# Mutating an antibody Fv against MoaE

The target is molybdenum cofactor biosynthesis protein MoaE: MDRIGLTGVQDTPLDTAAIADSIRNDAAGALVVFEGIVRNHDAGRGVTGIEYSCHPSAAEVVADVAAEVAERHPECRVAVVHRVGELAIGELAMVAVVASPHRSASFAAISDVVDTIKDKLPVWKRQLFTDGTDEWVGSA

The starting Fv, with heavy chain (HC) and light chain (LC) each numbered sequentially: VH: QVQLVQSGAEVKKPGASVKVSCKAFGYTFTTSFIHWVRQAPGQGLEWVGWIGGGGASTRYAQKFQGRVTMTRDTSISTAYMELSRLRSDDTAVYYCARVDDLKTFEIGSWGQGTMVTVSS VL: DIQMTQSPSSVSASVGDRVTIACQASQYIIIFLNWYQQRPGKAPQLLIYAADNLQSGVPSRFSGSGSGTDFTLTINSLQPEDFATYYCQQLFELPETFGGGTKLEIK

Co-folded model of the target and the binder:
């Protein structure tokens, strides 16, 4: 589908500018970026780092979500990439970008892609806490 | 209620091909993956491969690579598995199965199975 | 490929008994493990997904535990309908692989 930019998973740091450029075009009056950023806490606990693991289908699921959202929002172009592997505080876990002629359509589509990724993408994270313990979260 | 209905039993000679169908009911066909799993008589379960959701990407177990093709027809909500150059050790019940939830990859909906017998 | 080793290969038990079935992966698979029940002549049915999550409609006497390489299916207070073959399956990497099965028989 020609309205889909970069999609998939990668074990290297995400480049928001490159991902945005994969859908940027002269007809787009609005471009909206979502960055999922590793925070220094989760559920009230201090976090020092995280590791993402994914099911072998994850890249296909990301591509399918992008296509599904683009079908629901025919005026929009969509890109979405999720990071896997070890991440430090402040690194990007996910980048989603939507471009369209109109800001209201872009806001609706960015919300849709982020929600659909969270609902469907088989990724799990291992959180390292400040007390030296760890935990796998984000599974069913 | 999700239901997968498979084609009937087949008897084939070595060297032939078989195409098993799996018709889906009760969900939007393109929103999930279909797995193919086989079970030789008296044996355990063996994964053959899958066909993905909207993009219809495929992944096959290495031992079937080059002999298996998985396809689908979204207009009739039907998945297919074709296995070529059949050998006697391909005799098995072949199941299709749907991933009920992509996030957890729970494979909760199974077809009734299709017996494929390969005999000279 | 990840090898999945189930033990025991068969177990004989009475109604009301507690039974445990073990599944060991040849490498670390986190929690990406499903458990299935298969009655003779029937398709497998999912019992447990992601190591310890009970599938909708499955009785609470079934439970799963474990992570990493060592996993257990437990059946508390066996019922007559529980006499079947049980399989574990790893979904951590391709090809997906199953354990050899555990046949649970009435004593």
């Amino acid at each position: 589908m020609d309205r889909i930019g970069l999609t998939g998973v990668q074990d290297t740091p995400l480049d928001t500018a490159a991902i945005a450029d994969s859908i940027r075009n002269d007809a787009a009056g609005a471009l909206v970026v979502f960055e999922g950023i590793v925070r220094n806490h989760d559920a009230g606990r201090g976090v020092t780092g995280i590791e993402y693991s994914c099911h072998p289908s994850a890249a296909e699921v990301v591509a399918d979500v992008a296509a599904e959202v683009a079908e629901r929002h025919p005026e929009c172009r969509v890109a979405v990439v999720h990071r896997v592997g070890e991440l430090a505080i402040g690194e990007l876990a996910m980048v989603a970008v939507v471009a369209s002629p109109h800001r209201s359509a872009s806001f609706a589509a960015i919300s849709d892609v982020v929600d659909t990724i969270k609902d469907k993408l088989p990724v799990w994270k291992r959180q390292l806490f400040t007390d030296g313990t760890d935990e796998w979260v984000g599974s069913a | 209620q999700v239901q997968l209905v498979q084609s009937g039993a087949e008897v084939k000679k070595p060297g032939a091909s078989v195409k098993v169908s799996c018709k889906a009911f009760g969900y939007t066909f393109t929103t999930s993956f279909i797995h193919w799993v086989r079970q030789a008589p008296g044996q355990g379960l063996e994964w053959v491969g899958w066909i993905g959701g909207g993009g219809a990407s495929t992944r096959y177990a290495q031992k079937f690579q080059g002999r298996v093709t998985m396809t689908r027809d979204t207009s009739i909500s039907t998945a297919y598995m074709e296995l070529s150059r059949l050998r006697s050790d391909d005799t098995a019940v072949y199941y299709c199965a749907r991933v009920d939830d992509l996030k957890t990859f729970e494979i909760g909906s199974w077809g009734q199975g299709t017996m494929v017998t390969v005999s000279s | 490929d990840i090898q999945m080793t189930q033990s025991p290969s068969s177990v004989s038990a009475s109604v009301g008994d507690r039974v445990t079935i073990a599944c060991q992966a040849s490498q670390y698979i986190i929690i990406f493990l499903n458990w299935y029940q298969q009655r003779p002549g029937k398709a497998p049915q999912l019992l447990i997904y992601a190591a310890d999550n009970l599938q909708s409609g499955v009785p609470s006497r079934f439970s799963g535990s474990g992570s990493g390489t060592d996993f257990t299916l437990t059946i508390n207070s066996l019922q007559p309908e529980d006499f079947a073959t049980y399989y574990c399956q790893q979904l951590f990497e391709l090809p997906e692989t199953f354990g050899g099965g555990t046949k649970l028989e009435i004593k």

Every structure and binding effect described here is computed, not measured.

## LC Tyr49 to Leu and LC Glu96 to Thr

Problem: What happens when framework residue LC Tyr49 becomes Leu and LC Glu96, in CDR-L3, becomes Thr?

Solution: Predicted affinity falls sharply, so the start remains the running best. Originally, LC Tyr49 only grazes target Ala140, and LC Glu96 grazes target His55. Such faint contacts do not explain the loss, and the variant cannot be placed reliably on the target.

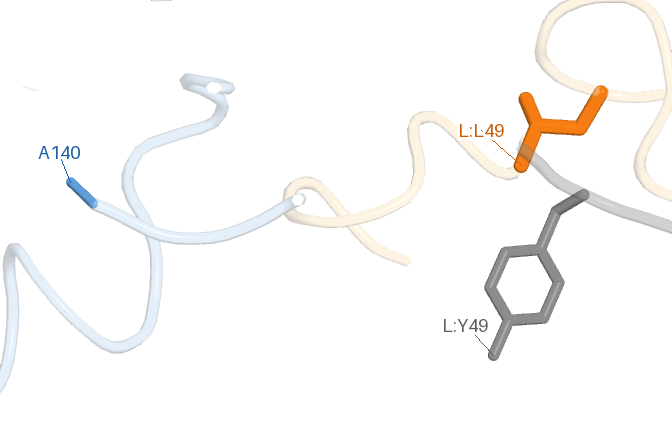
LC Tyr49 to Leu near target Ala140, with the old side chain gray, the new one orange and the target blue. Here and below, any dashes link polar atoms that lie close in one sampled model; the text goes by what most predictions agree on, which may be fewer bonds.

## LC Ile30 to Leu and LC Leu91 to Tyr

Problem: How does the Fv respond to LC Ile30 to Leu in CDR-L1, combined with LC Leu91 to Tyr in CDR-L3?

Solution: It is predicted to bind far worse, and both mutations are dropped. LC Ile30 rests against target Trp136, while the LC Leu91 backbone hydrogen-bonds to target His55. A bulky tyrosine may crowd that site, but with two mutations and no dependable bound model, this is conjecture.

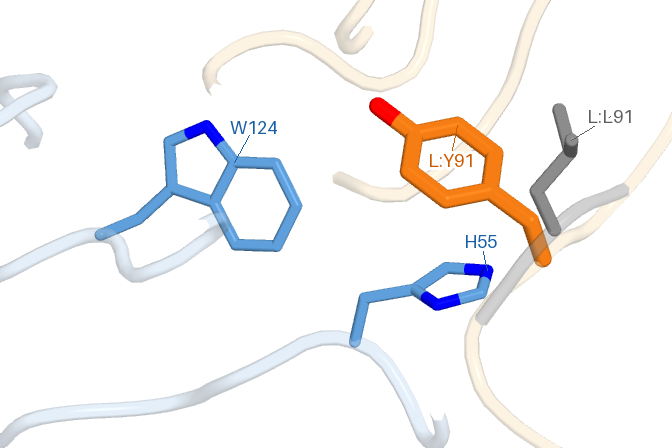
LC Leu91 to Tyr, with target His55 and Trp124.

## HC Phe33 to Lys and HC Thr104 to Val

Problem: What follows from HC Phe33 to Lys in CDR-H1, alongside HC Thr104 to Val in CDR-H3?

Solution: The modelled interaction gets much weaker, and the running best stands. HC Phe33 lies against target Ser57, Glu60 and Val61, whereas HC Thr104 has no lasting contact. Replacing a broad ring with a flexible, charged chain plausibly costs packing, although neither mutation is tested alone and the variant's placement is uncertain.

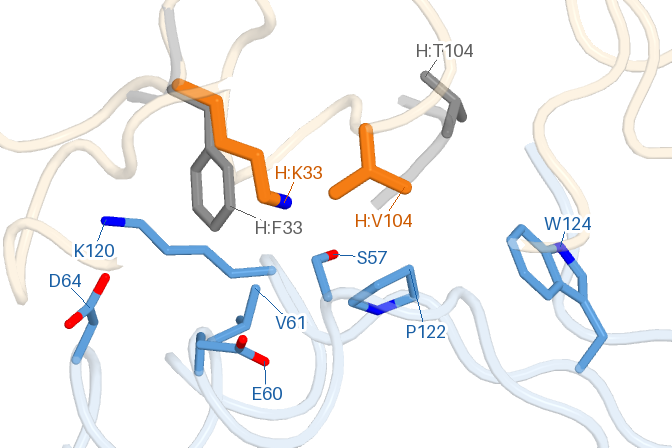
HC Phe33 to Lys and HC Thr104 to Val, overlaid on the earlier pose, with target Ser57, Glu60, Val61 and Pro122 among those drawn.

## LC Asn53 to His

Problem: Does LC Asn53 to His, in CDR-L2, make a difference?

Solution: Predicted affinity is about the same, so Asn stays. It only brushes target Ala140, and histidine finds no steady partner, suggesting a peripheral position. Elsewhere, HC Phe105 gains packing against target Pro122 while HC Leu102 loses it against target Lys120.

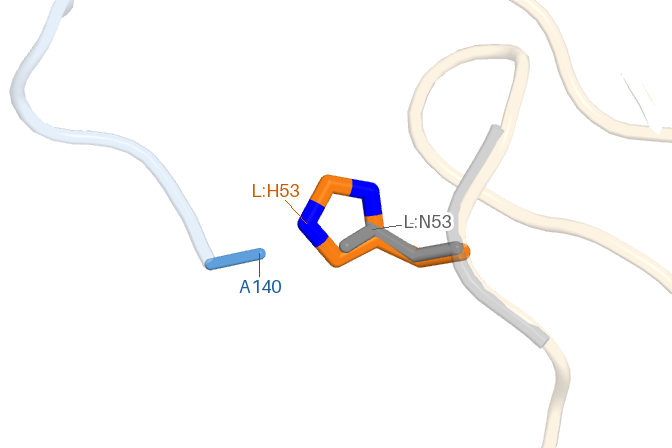
LC Asn53 to His, with target Ala140.

## HC Gly54 to Tyr

Problem: What does HC Gly54 to Tyr do in CDR-H2?

Solution: Predicted affinity rises, and this variant becomes the running best. Glycine offers just a backbone hydrogen bond to target Asp64. Tyrosine keeps it, lies along target Asp64, Ala67 and Glu68, and hydrogen-bonds to target Glu71. LC Phe32 also picks up target Cys54. The likely benefit is a ring that covers the helix while its polar hydroxyl suits the acidic surroundings.

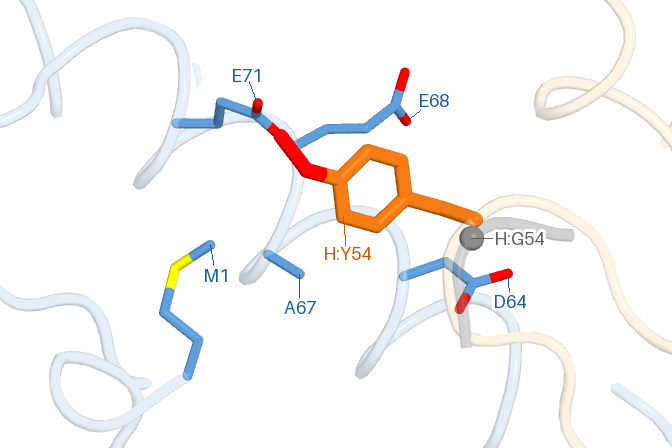
HC Gly54 to Tyr, with target Asp64, Ala67, Glu68 and Glu71.

## HC Gly53 to Pro

Problem: One position earlier in that loop, what comes of HC Gly53 to Pro?

Solution: The predicted effect is strongly negative, and Gly is retained. Proline presses against target Asp64, which glycine hardly reaches. However, HC Tyr54 loses its hydrogen bonds to target Asp64 and Glu71 and its packing on target Ala67. Proline's restricted backbone probably pulls its neighbour out of position.

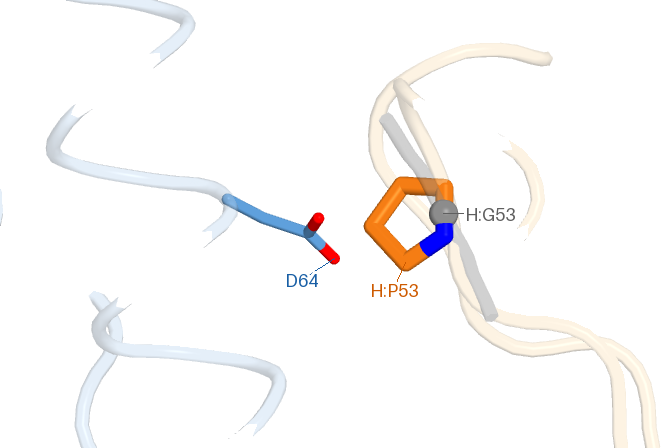
HC Gly53 to Pro, with target Asp64.

## HC Arg59 to Tyr

Problem: How does HC Arg59 to Tyr, also in CDR-H2, compare with the running best?

Solution: This variant is predicted to bind much worse and is set aside. Arginine forms a salt bridge with target Glu60, while tyrosine makes no steady contact. HC Ser57 gains a hydrogen bond to that glutamate, but a neutral donor seems a poor substitute for a positive charge. HC Tyr54 also loses its packing against target Glu68.

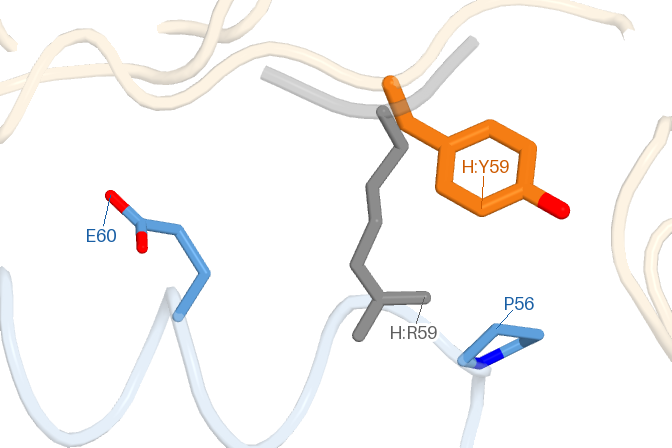
HC Arg59 to Tyr, with target Pro56 and Glu60.

## HC Leu102 to Asn and LC Leu91 to Asn

Problem: What if HC Leu102 in CDR-H3 and LC Leu91 in CDR-L3 both become Asn?

Solution: The modelled interaction gets weaker, so the pair is not kept. HC Asn102 packs against target Lys120, which the leucine only skims in the running best. LC Asn91 preserves packing on target His55 and adds a backbone hydrogen bond, while LC Phe32 loses target Cys54. These contacts do not readily account for the decline.

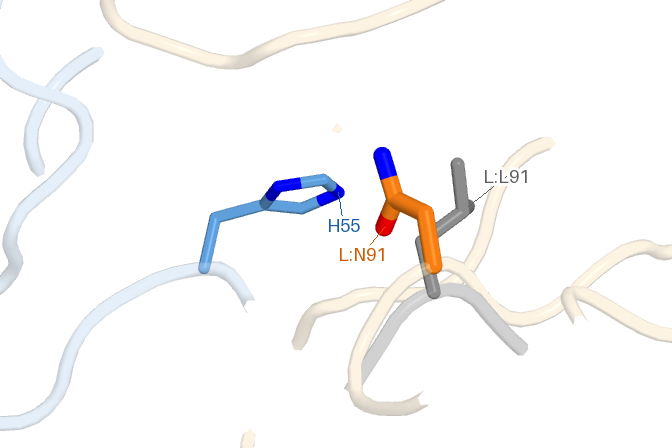
LC Leu91 to Asn, with target His55.

## HC Asp101 to Phe and LC Leu91 to Asn

Problem: What if LC Leu91 to Asn is paired with HC Asp101 to Phe in CDR-H3?

Solution: The predicted effect is positive, and both mutations enter the running best. Neither Asp nor Phe at HC 101 holds a target contact, and LC 91 packs against target His55 either way. Elsewhere, HC Arg59 gains a hydrogen bond to the target Pro56 backbone and HC Phe105 reaches target Val61, though some other packing disappears. An indirect change in loop shape is possible, but neither mutation can be credited alone.

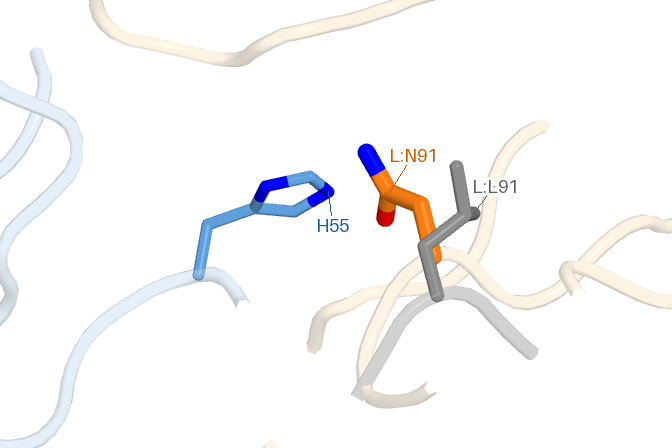
LC Leu91 to Asn beside target His55.

## HC Thr104 to Gly

Problem: What is the effect of removing a CDR-H3 side chain with HC Thr104 to Gly?

Solution: Predicted affinity falls, and Thr stays. Threonine has no steady partner, while glycine lightly touches target His55, Pro122 and Trp124. Next door, HC Lys103 loses its backbone-to-backbone hydrogen bond with target Lys120. Threonine may therefore support a loop shape that flexible glycine holds less well.

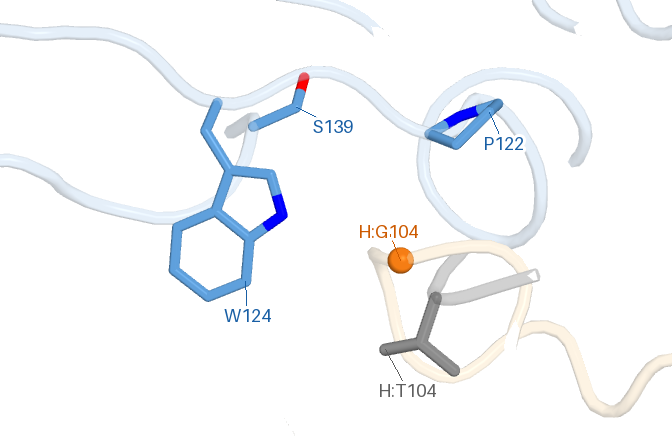
HC Thr104 to Gly, with target Pro122, Trp124 and Ser139.

## LC Ala50 to Leu

Problem: How does a larger side chain fare in CDR-L2, with LC Ala50 to Leu?

Solution: The modelled interaction is essentially unchanged, and the running best keeps Ala. Alanine sits against target Trp124, whereas leucine only grazes it, so the extra bulk appears to add no useful packing.

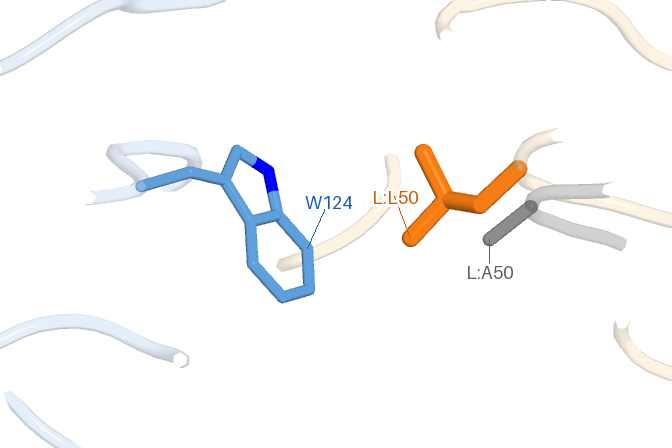
LC Ala50 to Leu, with target Trp124.

## LC Phe92 to Ser

Problem: Where does LC Phe92 to Ser, in CDR-L3, leave the design?

Solution: It is predicted to bind about as well, and the mutation is not adopted. Phenylalanine has glancing contacts with target Ser53 and Pro56, and serine retains the latter. The ring seems to contribute little here.

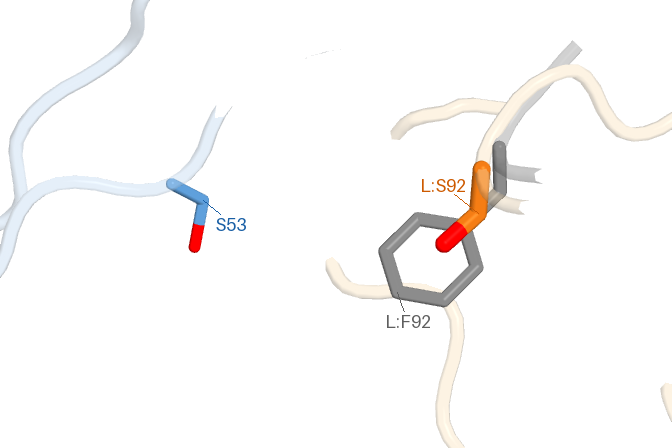
LC Phe92 to Ser, with target Ser53.

## HC Lys103 to Tyr and HC Thr104 to Lys

Problem: What results when HC Lys103 to Tyr and HC Thr104 to Lys move a positive charge along CDR-H3?

Solution: Predicted affinity falls, leaving the running best in place. HC Lys103 hydrogen-bonds to the backbone of target Lys118, Lys120 and Leu121 and packs against target Asp119 and Ser139. Tyrosine keeps none of this, and HC Lys104 only brushes the area. The lysine's exact position probably matters, though losing the threonine may also contribute.

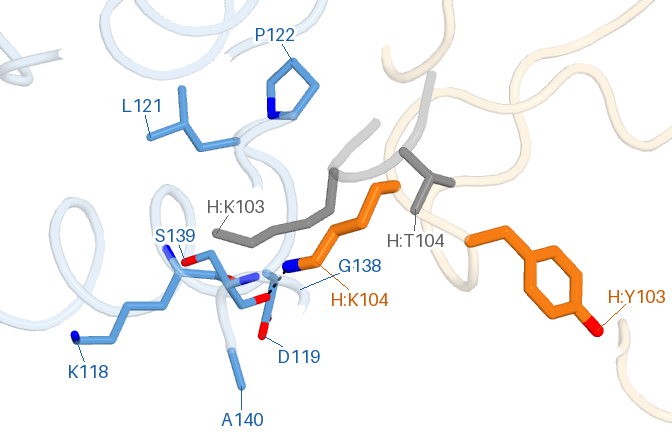
HC Lys103 to Tyr and HC Thr104 to Lys, with the old binder overlaid on the new pose near target Lys118, Asp119, Leu121 and Ser139.

## LC Ile30 to Asn

Problem: What does the polar mutation LC Ile30 to Asn do in CDR-L1?

Solution: The predicted effect is roughly neutral, so Ile remains. Its packing against target Trp136 gives way to light touches on target Ser53, Trp124 and Trp136, suggesting that this hydrophobic contact is dispensable.

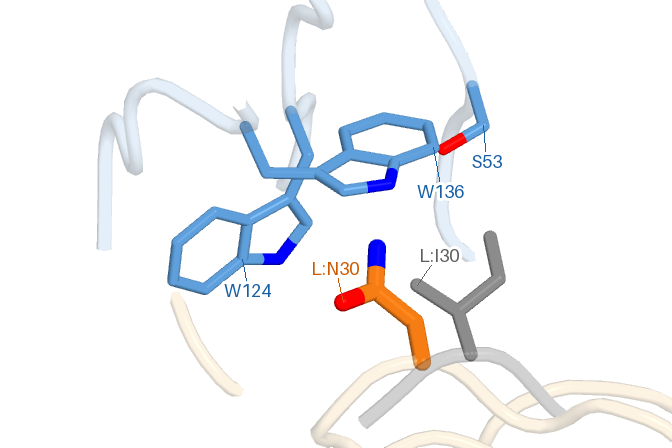
LC Ile30 to Asn, with target Ser53, Trp124 and Trp136.

## HC Gly54 to Tyr, HC Asp101 to Phe and LC Leu91 to Asn together

The overall best carries these three mutations and is predicted to bind far better than the start, with moderate confidence in its modelled interface.

Its sequence is: VH: QVQLVQSGAEVKKPGASVKVSCKAFGYTFTTSFIHWVRQAPGQGLEWVGWIGGYGASTRYAQKFQGRVTMTRDTSISTAYMELSRLRSDDTAVYYCARVDFLKTFEIGSWGQGTMVTVSS VL: DIQMTQSPSSVSASVGDRVTIACQASQYIIIFLNWYQQRPGKAPQLLIYAADNLQSGVPSRFSGSGSGTDFTLTINSLQPEDFATYYCQQNFELPETFGGGTKLEIK

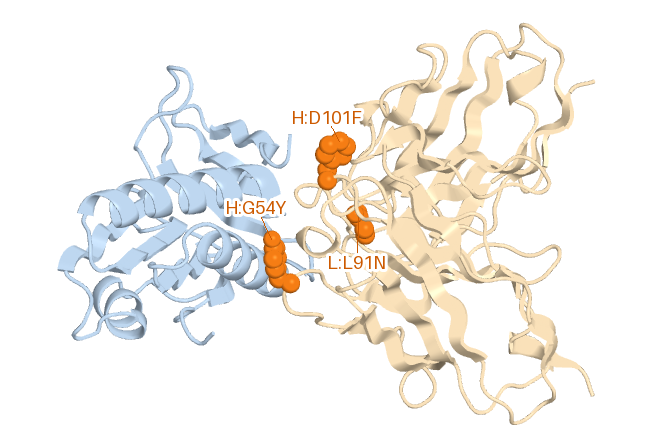
The whole final complex, with the target pale blue, the binder pale orange and the side chains that differ from the start as orange spheres.

## What MoaE wants from a binder

Along the target helix from Ser57 to Glu71, the predictions favor aromatic packing from HC Tyr54 and probably HC Phe33 and Phe105. They also favor a positive charge at HC 59 opposite target Glu60, and a CDR-H2 backbone free to hydrogen-bond to target Asp64.

Near target Lys118 to Leu121, the preferred arrangement is HC Lys103 bonding to the backbone, with Thr beside it at HC 104. HC Phe101 and LC Asn91, the latter against target His55, are supported only as a pair. LC positions 30, 50, 53 and 92 tolerate the single mutations tried, without predicted gain.

The predictions argue against proline at HC 53, glycine at HC 104, giving up the HC Arg59 salt bridge or shifting the lysine from HC 103. They tend to disfavor a new contact when it costs a neighbour its hydrogen bonds.